A lysine, long, flexible and positively charged, sits in a loop of the target, an FAD-dependent urate hydroxylase HpyO/Asp monooxygenase CreE-like FAD/NAD(P)-binding domain-containing protein from Nostocaceae. The binder is a nanobody. All structures and outcomes here come from computed predictions, and no affinity has been measured.

Target sequence, possibly one domain of the protein: MNSSTLNLNISPVTFAIIGGGFSGSLVAANLLRNATMPLSIKLIERNSEVGRGVAYGTQVNCHLLNVPAGKMSAFPDELNHFLNWLHQNGHQEVTAATFVPRQVYGDYVQATLKEAEVNAPANVRLERIVDKAIAIETTTHSTTVYLSSGQRLYVKKLY

Starting nanobody: QVQLVESGGGLVQPGGSLRLSCAASRSLFGFLAMGWYRQAPGKERESVASHYFNGETDYADSVKGRFTISRDNAKNTVYLQMNSLKPEDTAVYYCTTIDFGGEIVSWGQGTQVTVSS

Here is the predicted structure of the unmutated complex.
Amino acid sequence: MNSSTLNLNISPVTFAIIGGGFSGSLVAANLLRNATMPLSIKLIERNSEVGRGVAYGTQVNCHLLNVPAGKMSAFPDELNHFLNWLHQNGHQEVTAATFVPRQVYGDYVQATLKEAEVNAPANVRLERIVDKAIAIETTTHSTTVYLSSGQRLYVKKLY
Amino acid sequence: QVQLVESGGGLVQPGGSLRLSCAASRSLFGFLAMGWYRQAPGKERESVASHYFNGETDYADSVKGRFTISRDNAKNTVYLQMNSLKPEDTAVYYCTTIDFGGEIVSWGQGTQVTVSS
Repeated sequence: MNSSTLNLNISPVTFAIIGGGFSGSLVAANLLRNATMPLSIKLIERNSEVGRGVAYGTQVNCHLLNVPAGKMSAFPDELNHFLNWLHQNGHQEVTAATFVPRQVYGDYVQATLKEAEVNAPANVRLERIVDKAIAIETTTHSTTVYLSSGQRLYVKKLY
Repeated sequence: QVQLVESGGGLVQPGGSLRLSCAASRSLFGFLAMGWYRQAPGKERESVASHYFNGETDYADSVKGRFTISRDNAKNTVYLQMNSLKPEDTAVYYCTTIDFGGEIVSWGQGTQVTVSS
């Protein structure tokens, strides 16, 4: 066995993502899909639906997104990923120029994260933490995320 | 909330060039797009350029061919190269982030660009 400082760093690296909305979920999906090393991914949400706003009327399915479907792939190397998902999931009429409802994109994001989690190697793990990040302390060598429950997360990278 | 800090604005003569920078406090990885908006005195903010996660770019017709948006993920920085500047490009330029829901979720404080002889 080579007893170098690199061997001391074989354990999973911890990344944290604050917020489970569309962006947080897709960051998690990309990490799960593209990891080249052991990772422990902590997705921190105050509540499964909290943080998306409280305006029930403005969160209704009829609100269209402001970006056309062709530009909304979850993965930068698969330009048509969202369009293909739409066509496979009952939205065959949608083109790259179509603006789709927020709920439809939400369904895509949820499906994409689930698939990424299922397909991830055993040493790349996602943990969903229902808690509130109340403080973040960054030094030159580490980041500590303080949760309202009293738990502390020591992370290599924060999103 | 990501913090965005613009720099590189200033006074330049017509026909000149400026390069704006926007440093983000976190990885750009989590955003659908980065963008530049501008606001001239007495006018509404308008989109200037967008750089999408997939590498595609969009430009306002008034700047197409003169401005180039680019990004450096390693430095968490977005750039706007502005060439062949005209007096009508005079404005405060704002950097933005667009989340995967397609909404602008962060704005910088802006940097002034003034094009005059």

Numbering runs sequentially along each chain, not by an antibody scheme. The lysine is target K71, and at the start it meets Y52, E56 and D58 of the binder's CDR2. CDR1 reaches target Y159, while F100 in CDR3 rests on a target helix. Each round makes substitutions in the incumbent, the best design so far.

Round 1. Does the variant with L32A and N54D outperform the incumbent?

Result: No, it is predicted to bind far worse. In the incumbent, L32 in CDR1 lies against target V67 and M72, and N54 in CDR2 against target L79. The variant cannot be placed reliably, but shortening a leucine and putting a charge beside L79 could each cost nonpolar contact.

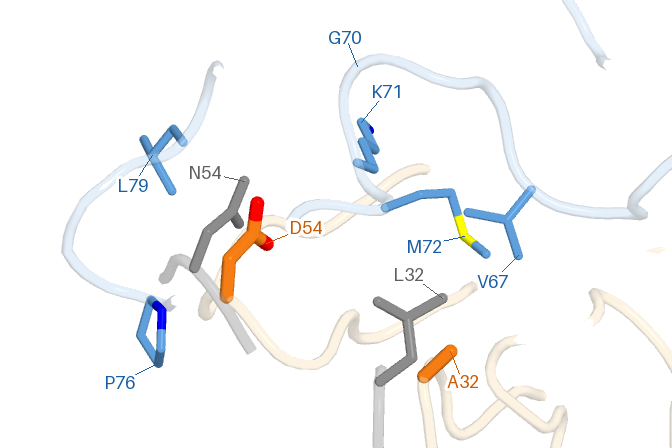
N54D and L32A near target V67, M72 and L79, with old side chains gray, new ones orange and target residues blue. In every panel, a dashed line is a polar contact in that particular model; a bond that most other predictions lack is treated as absent in the text.

Round 2. How do F53M, D99T and F100R affect the bound state?

Result: It is predicted to be greatly destabilised. Binder F53 covers target F75 and P76, D99 only grazes target S23, and F100 nestles against target F22, S23 and L26. No dependable pose emerges for the variant. Arginine seems ill suited to that largely nonpolar helix face, though all three substitutions may contribute.

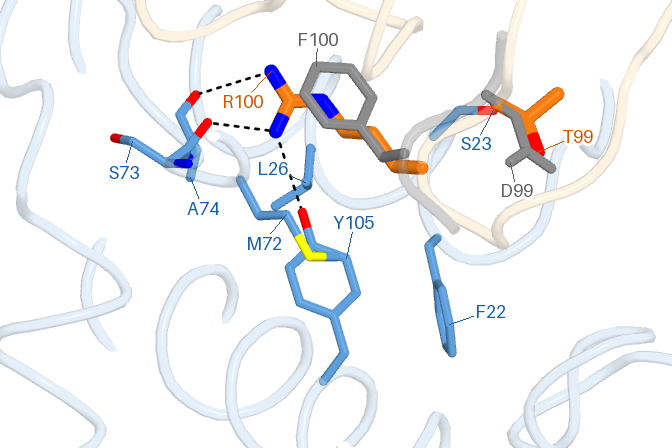
F100R and D99T near target F22, S23, L26 and Y105.

Round 3. Do F29Y and F100Y compromise binding?

Result: Yes, predicted binding weakens. Binder F29 in CDR1 touches target V27, N30 and Y159. Both it and F100 gain only a hydroxyl, which can be costly to bury without a partner. The variant's placement is too uncertain to test that explanation.

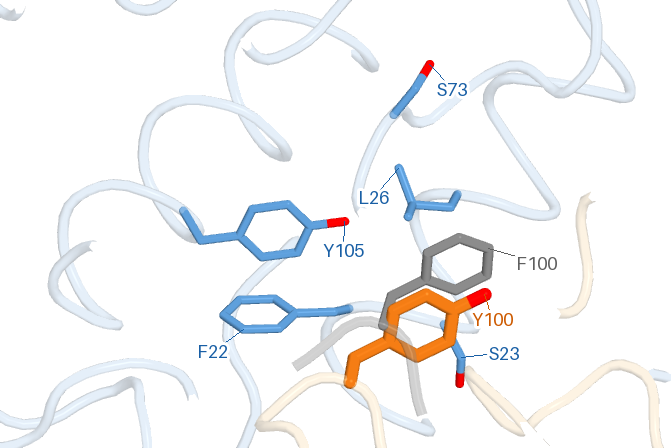
F100Y near target F22, S23, L26 and Y105.

Round 4. Is the binder improved by N54A and G101V?

Result: It appears not; modelled binding worsens. Alanine has less reach toward target L79, and valine adds bulk where G101 in CDR3 skims target F22, L65 and M72. Crowding or backbone strain is conceivable, but there is no trustworthy pose to inspect.

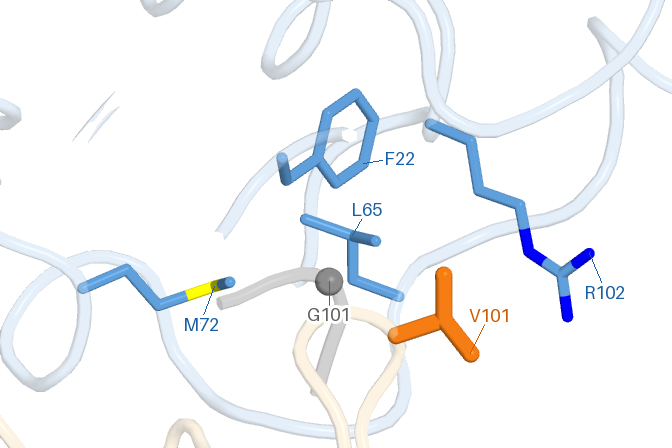
G101V near target F22, L65, M72 and R102.

Round 5. Could F53Y and F100L boost affinity?

Result: No, they are expected to reduce it. Binder Y53 keeps target P76 but loses F75. L100 keeps target S23 and L26 but loses F22, along with the backbone hydrogen bonds to target S23 and Y105. A new bond from the backbone of binder G102 to target N66 apparently cannot compensate.

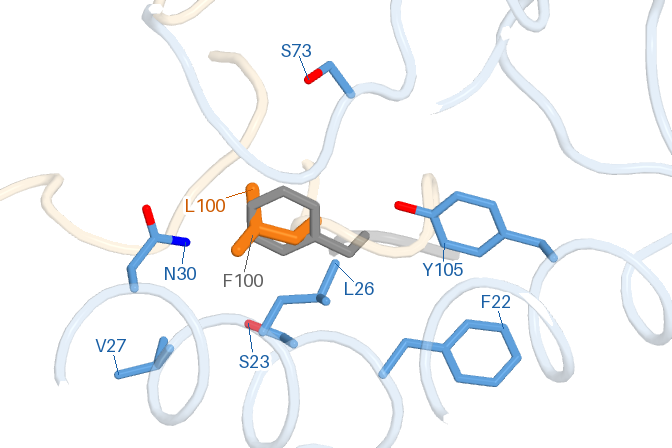
F100L near target F22, S23, L26 and Y105.

Round 6. Does the variant with F29W, G30M and F53R outperform the incumbent?

Result: Yes, predicted binding is far stronger, and this becomes the incumbent. Binder W29 leaves the phenylalanine's partners for target P76, while R53 gives up close packing there. M30 retains glycine's backbone hydrogen bond to target S23 and adds side-chain contact with target I17, S23, V27 and Y159, plausibly filling empty nonpolar space. Binder R26 also gains a hydrogen bond to the backbone of target I18, and binder G101 pairs its backbone with that of target N66. The credit belongs to the trio.

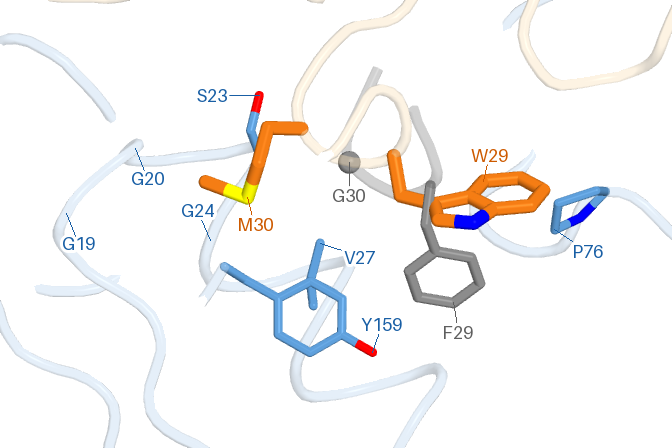
G30M and F29W near target S23, V27, P76 and Y159.

Round 7. What do R26H and F100A do to the bound state?

Result: They destabilise it greatly in the prediction. Binder R26 in CDR1 donates hydrogen bonds to the backbone of target I18 and Y159, whereas the shorter histidine makes no lasting contact. A100 still touches target F22 and S23 and makes backbone hydrogen bonds, but loses the ring's packing against target L26 and Y105. Binder M30 and G101 lose contacts too, suggesting a wider loosening.

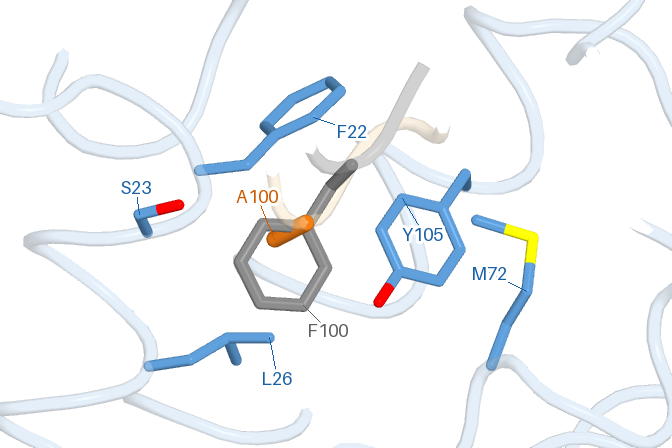
F100A near target F22, S23, L26 and Y105.

Round 8. Do N54I and E56Q compromise binding?

Result: No, they strengthen predicted binding, and both are carried forward. Where asparagine meets only target L79, binder I54 fits against K71, S73, P76 and L79. Q56 forfeits the salt bridge to K71, so the isoleucine's broader nonpolar contact is the likelier source of the gain.

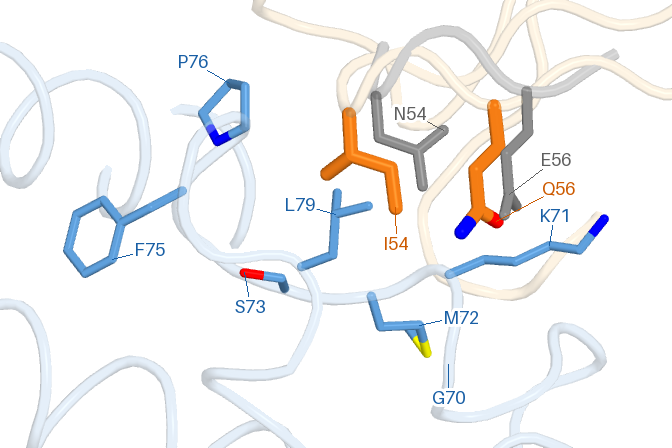
N54I and E56Q near target K71, S73, P76 and L79.

Round 9. Is the binder improved by Y52T and D58N?

Result: It appears not; computed binding is much worse. The ring of binder Y52 lies against target K71, but threonine holds no steady contact. N58 replaces a salt bridge with a neutral hydrogen bond. With binder Q56 already neutral, the lysine loses its remaining acidic partner as well as the ring.

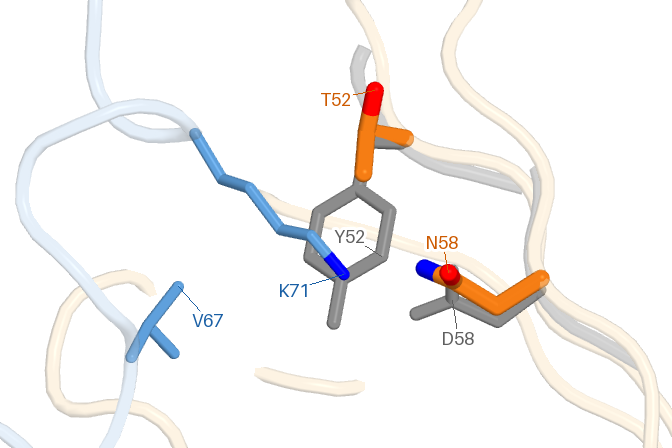
D58N and Y52T near target V67 and K71.

Round 10. Could R26H and D58H raise affinity?

Result: No, a large drop is predicted. Binder H26 again fails to hold the target backbone. H58 touches and hydrogen bonds to target K71, but offers no negative charge. Binder M30 also shifts, trading target I17 for V27.

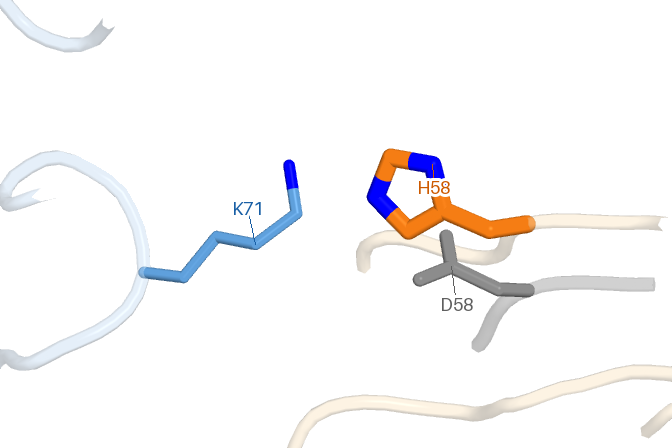
D58H beside target K71.

Round 11. Does the variant with M30G and I54N outperform the incumbent?

Result: No, it falls far behind in predicted binding. Both positions revert to their starting residues. Binder G30 keeps its backbone bond to target S23 but has no side chain to pack with, and N54 retreats to target L79 alone. Binder R26 also loses its bond to target I18. Small contact gains elsewhere do not rescue it, which supports the value of the two nonpolar side chains as a pair.

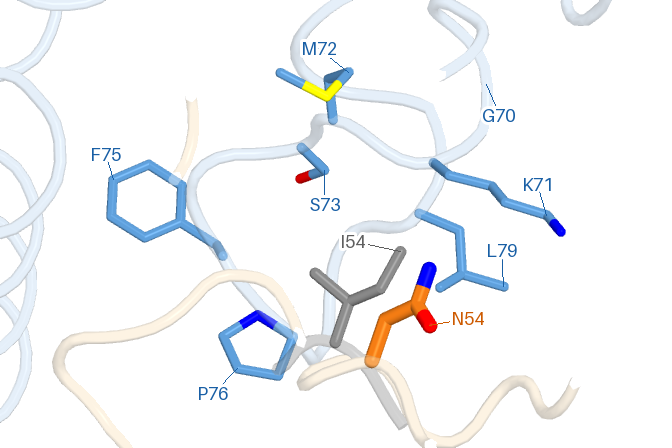
I54N near target K71, S73, P76 and L79.

Round 12. How do R26I, L32V and Y52S affect the bound state?

Result: The modelled complex is strongly destabilised. Isoleucine cannot donate arginine's side-chain hydrogen bonds, valine has less reach toward target V67, and serine has no ring to lay against target K71. These remain chemical inferences, since the variant finds no convincing pose.

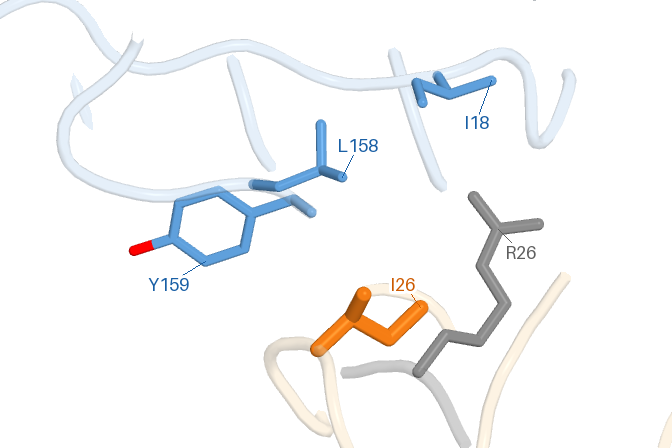
R26I near target I18, L158 and Y159.

Round 13. Do R26N and Y52R compromise binding?

Result: Yes, severely, according to the prediction. Asparagine may be too short to reach the backbone of target I18 and Y159, and binder R52 would put a positive charge near target K71. Where the variant sits is again uncertain.

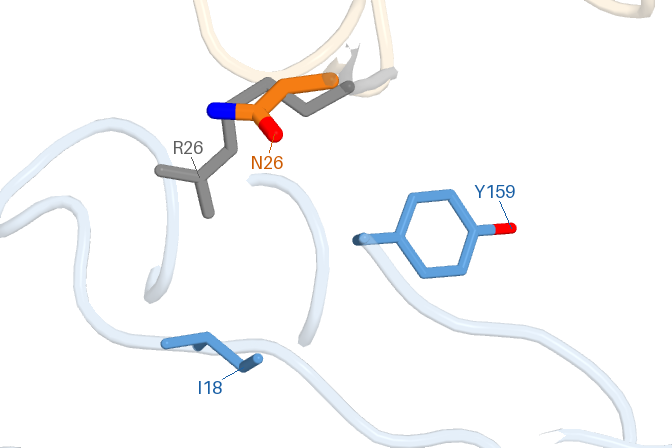
R26N near target I18 and Y159, with the variant laid onto the earlier design's pose.

Round 14. Is the binder improved by Y52H, G101L and G102N?

Result: It appears not; predicted binding worsens greatly. Binder H52 still touches target K71 and adds a hydrogen bond to its backbone. L101 keeps a bond to target N66 and reaches target R102, while binder N102 meets target V67. These contacts do not explain the drop. However, binder L32 loses target V67, I54 loses target S73 and F100 loses target Y105, so replacing the glycines may disturb the overall fit.

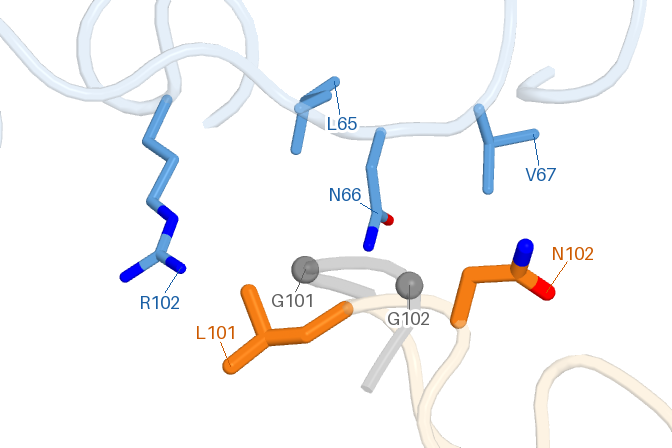
G101L and G102N near target N66, V67 and R102.

Round 15. Could Y52F and Q56E boost affinity?

Result: Yes, they are predicted to, and this variant takes over as incumbent. Binder F52 stays against target K71 without the hydroxyl, and E56 restores the second salt bridge to that lysine, a plausible source of the gain. Binder M30 also regains target V27, and binder R53 hydrogen bonds to the backbone of target S73.

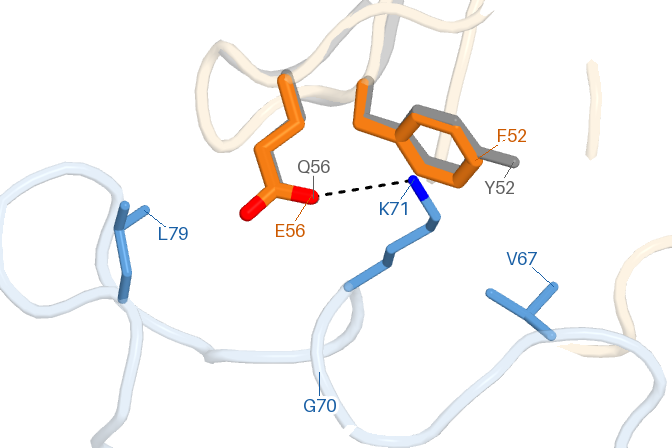
Y52F and Q56E near target V67, G70, K71 and L79.

Round 16. Does the variant with L32N, E56D and D58Y outperform the incumbent?

Result: No, it underperforms in predicted binding. The polar binder N32 only brushes target V67, where leucine sits snugly. D56 preserves one salt bridge to target K71, but Y58 loses the other and forms no steady contact. New packing between binder F100 and target M72 seems insufficient to make up the difference.

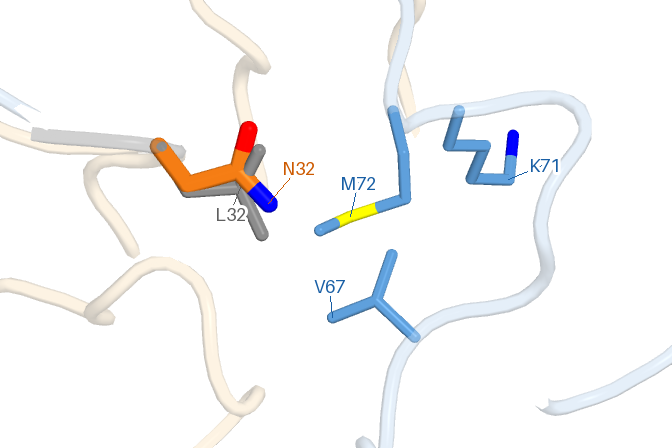
L32N near target V67, K71 and M72.

Round 17. What do L32Y, F52D and D58E do to the bound state?

Result: They are predicted to destabilise it greatly. Binder Y32 keeps target V67 and adds a hydrogen bond to the backbone of target K71, and E58 preserves the salt bridge. D52, despite its complementary charge, makes no lasting contact. Losing the ring at binder position 52 is the clearest suspect, though it is not tested alone.

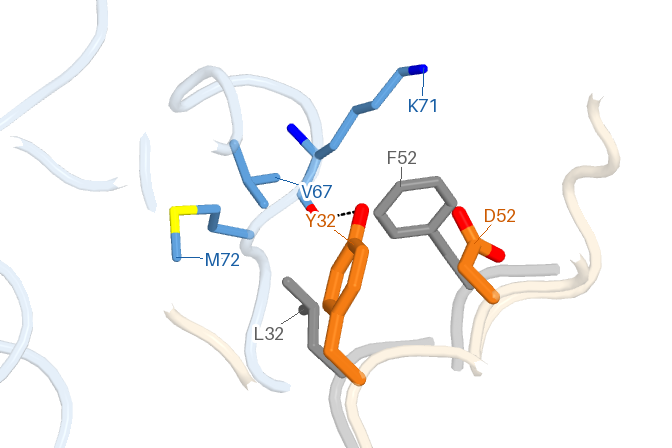
L32Y and F52D near target V67, K71 and M72.

The best design overall is the incumbent from round 15. It carries F29W, G30M, Y52F, F53R and N54I, with E56 restored. Its interface is modelled with confidence, and its predicted binding is far better than that of the start.

Final nanobody: QVQLVESGGGLVQPGGSLRLSCAASRSLWMFLAMGWYRQAPGKERESVASHFRIGETDYADSVKGRFTISRDNAKNTVYLQMNSLKPEDTAVYYCTTIDFGGEIVSWGQGTQVTVSS

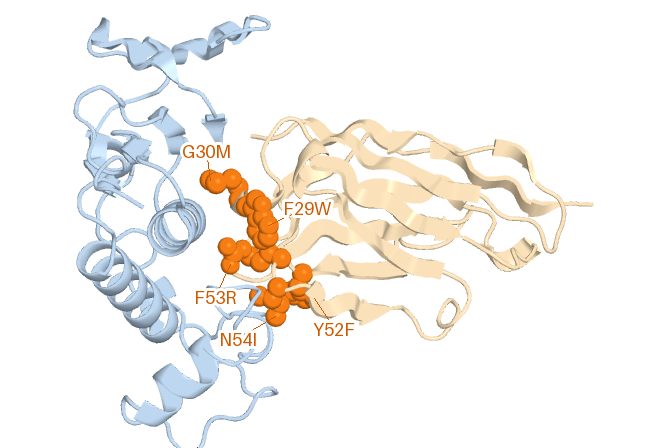
The final complex, with the target pale blue, the binder pale orange and side chains that differ from the start as orange spheres.

Since every round changes several residues, the preferences at single positions are inferences. Around target K71, the predictions favor a six-membered aromatic ring at binder position 52 and acids at 56 and 58, complementing both the lysine's hydrocarbon stem and its charged tip. They favor nonpolar side chains at four other binder positions: methionine at 30 against target I17, V27 and Y159, leucine at 32 against V67, isoleucine at 54 against P76 and L79, and phenylalanine at 100 against F22, L26 and Y105.

The favored design also uses binder R26 to reach the backbone of target I18 and Y159, R53 to reach that of S73 and A74, and W29 to cover P76, with glycines at 101 and 102 beside target N66. The predictions argue against replacing binder R26 or F100, enlarging those glycines, removing the acid at 58, or putting small or charged residues at 52.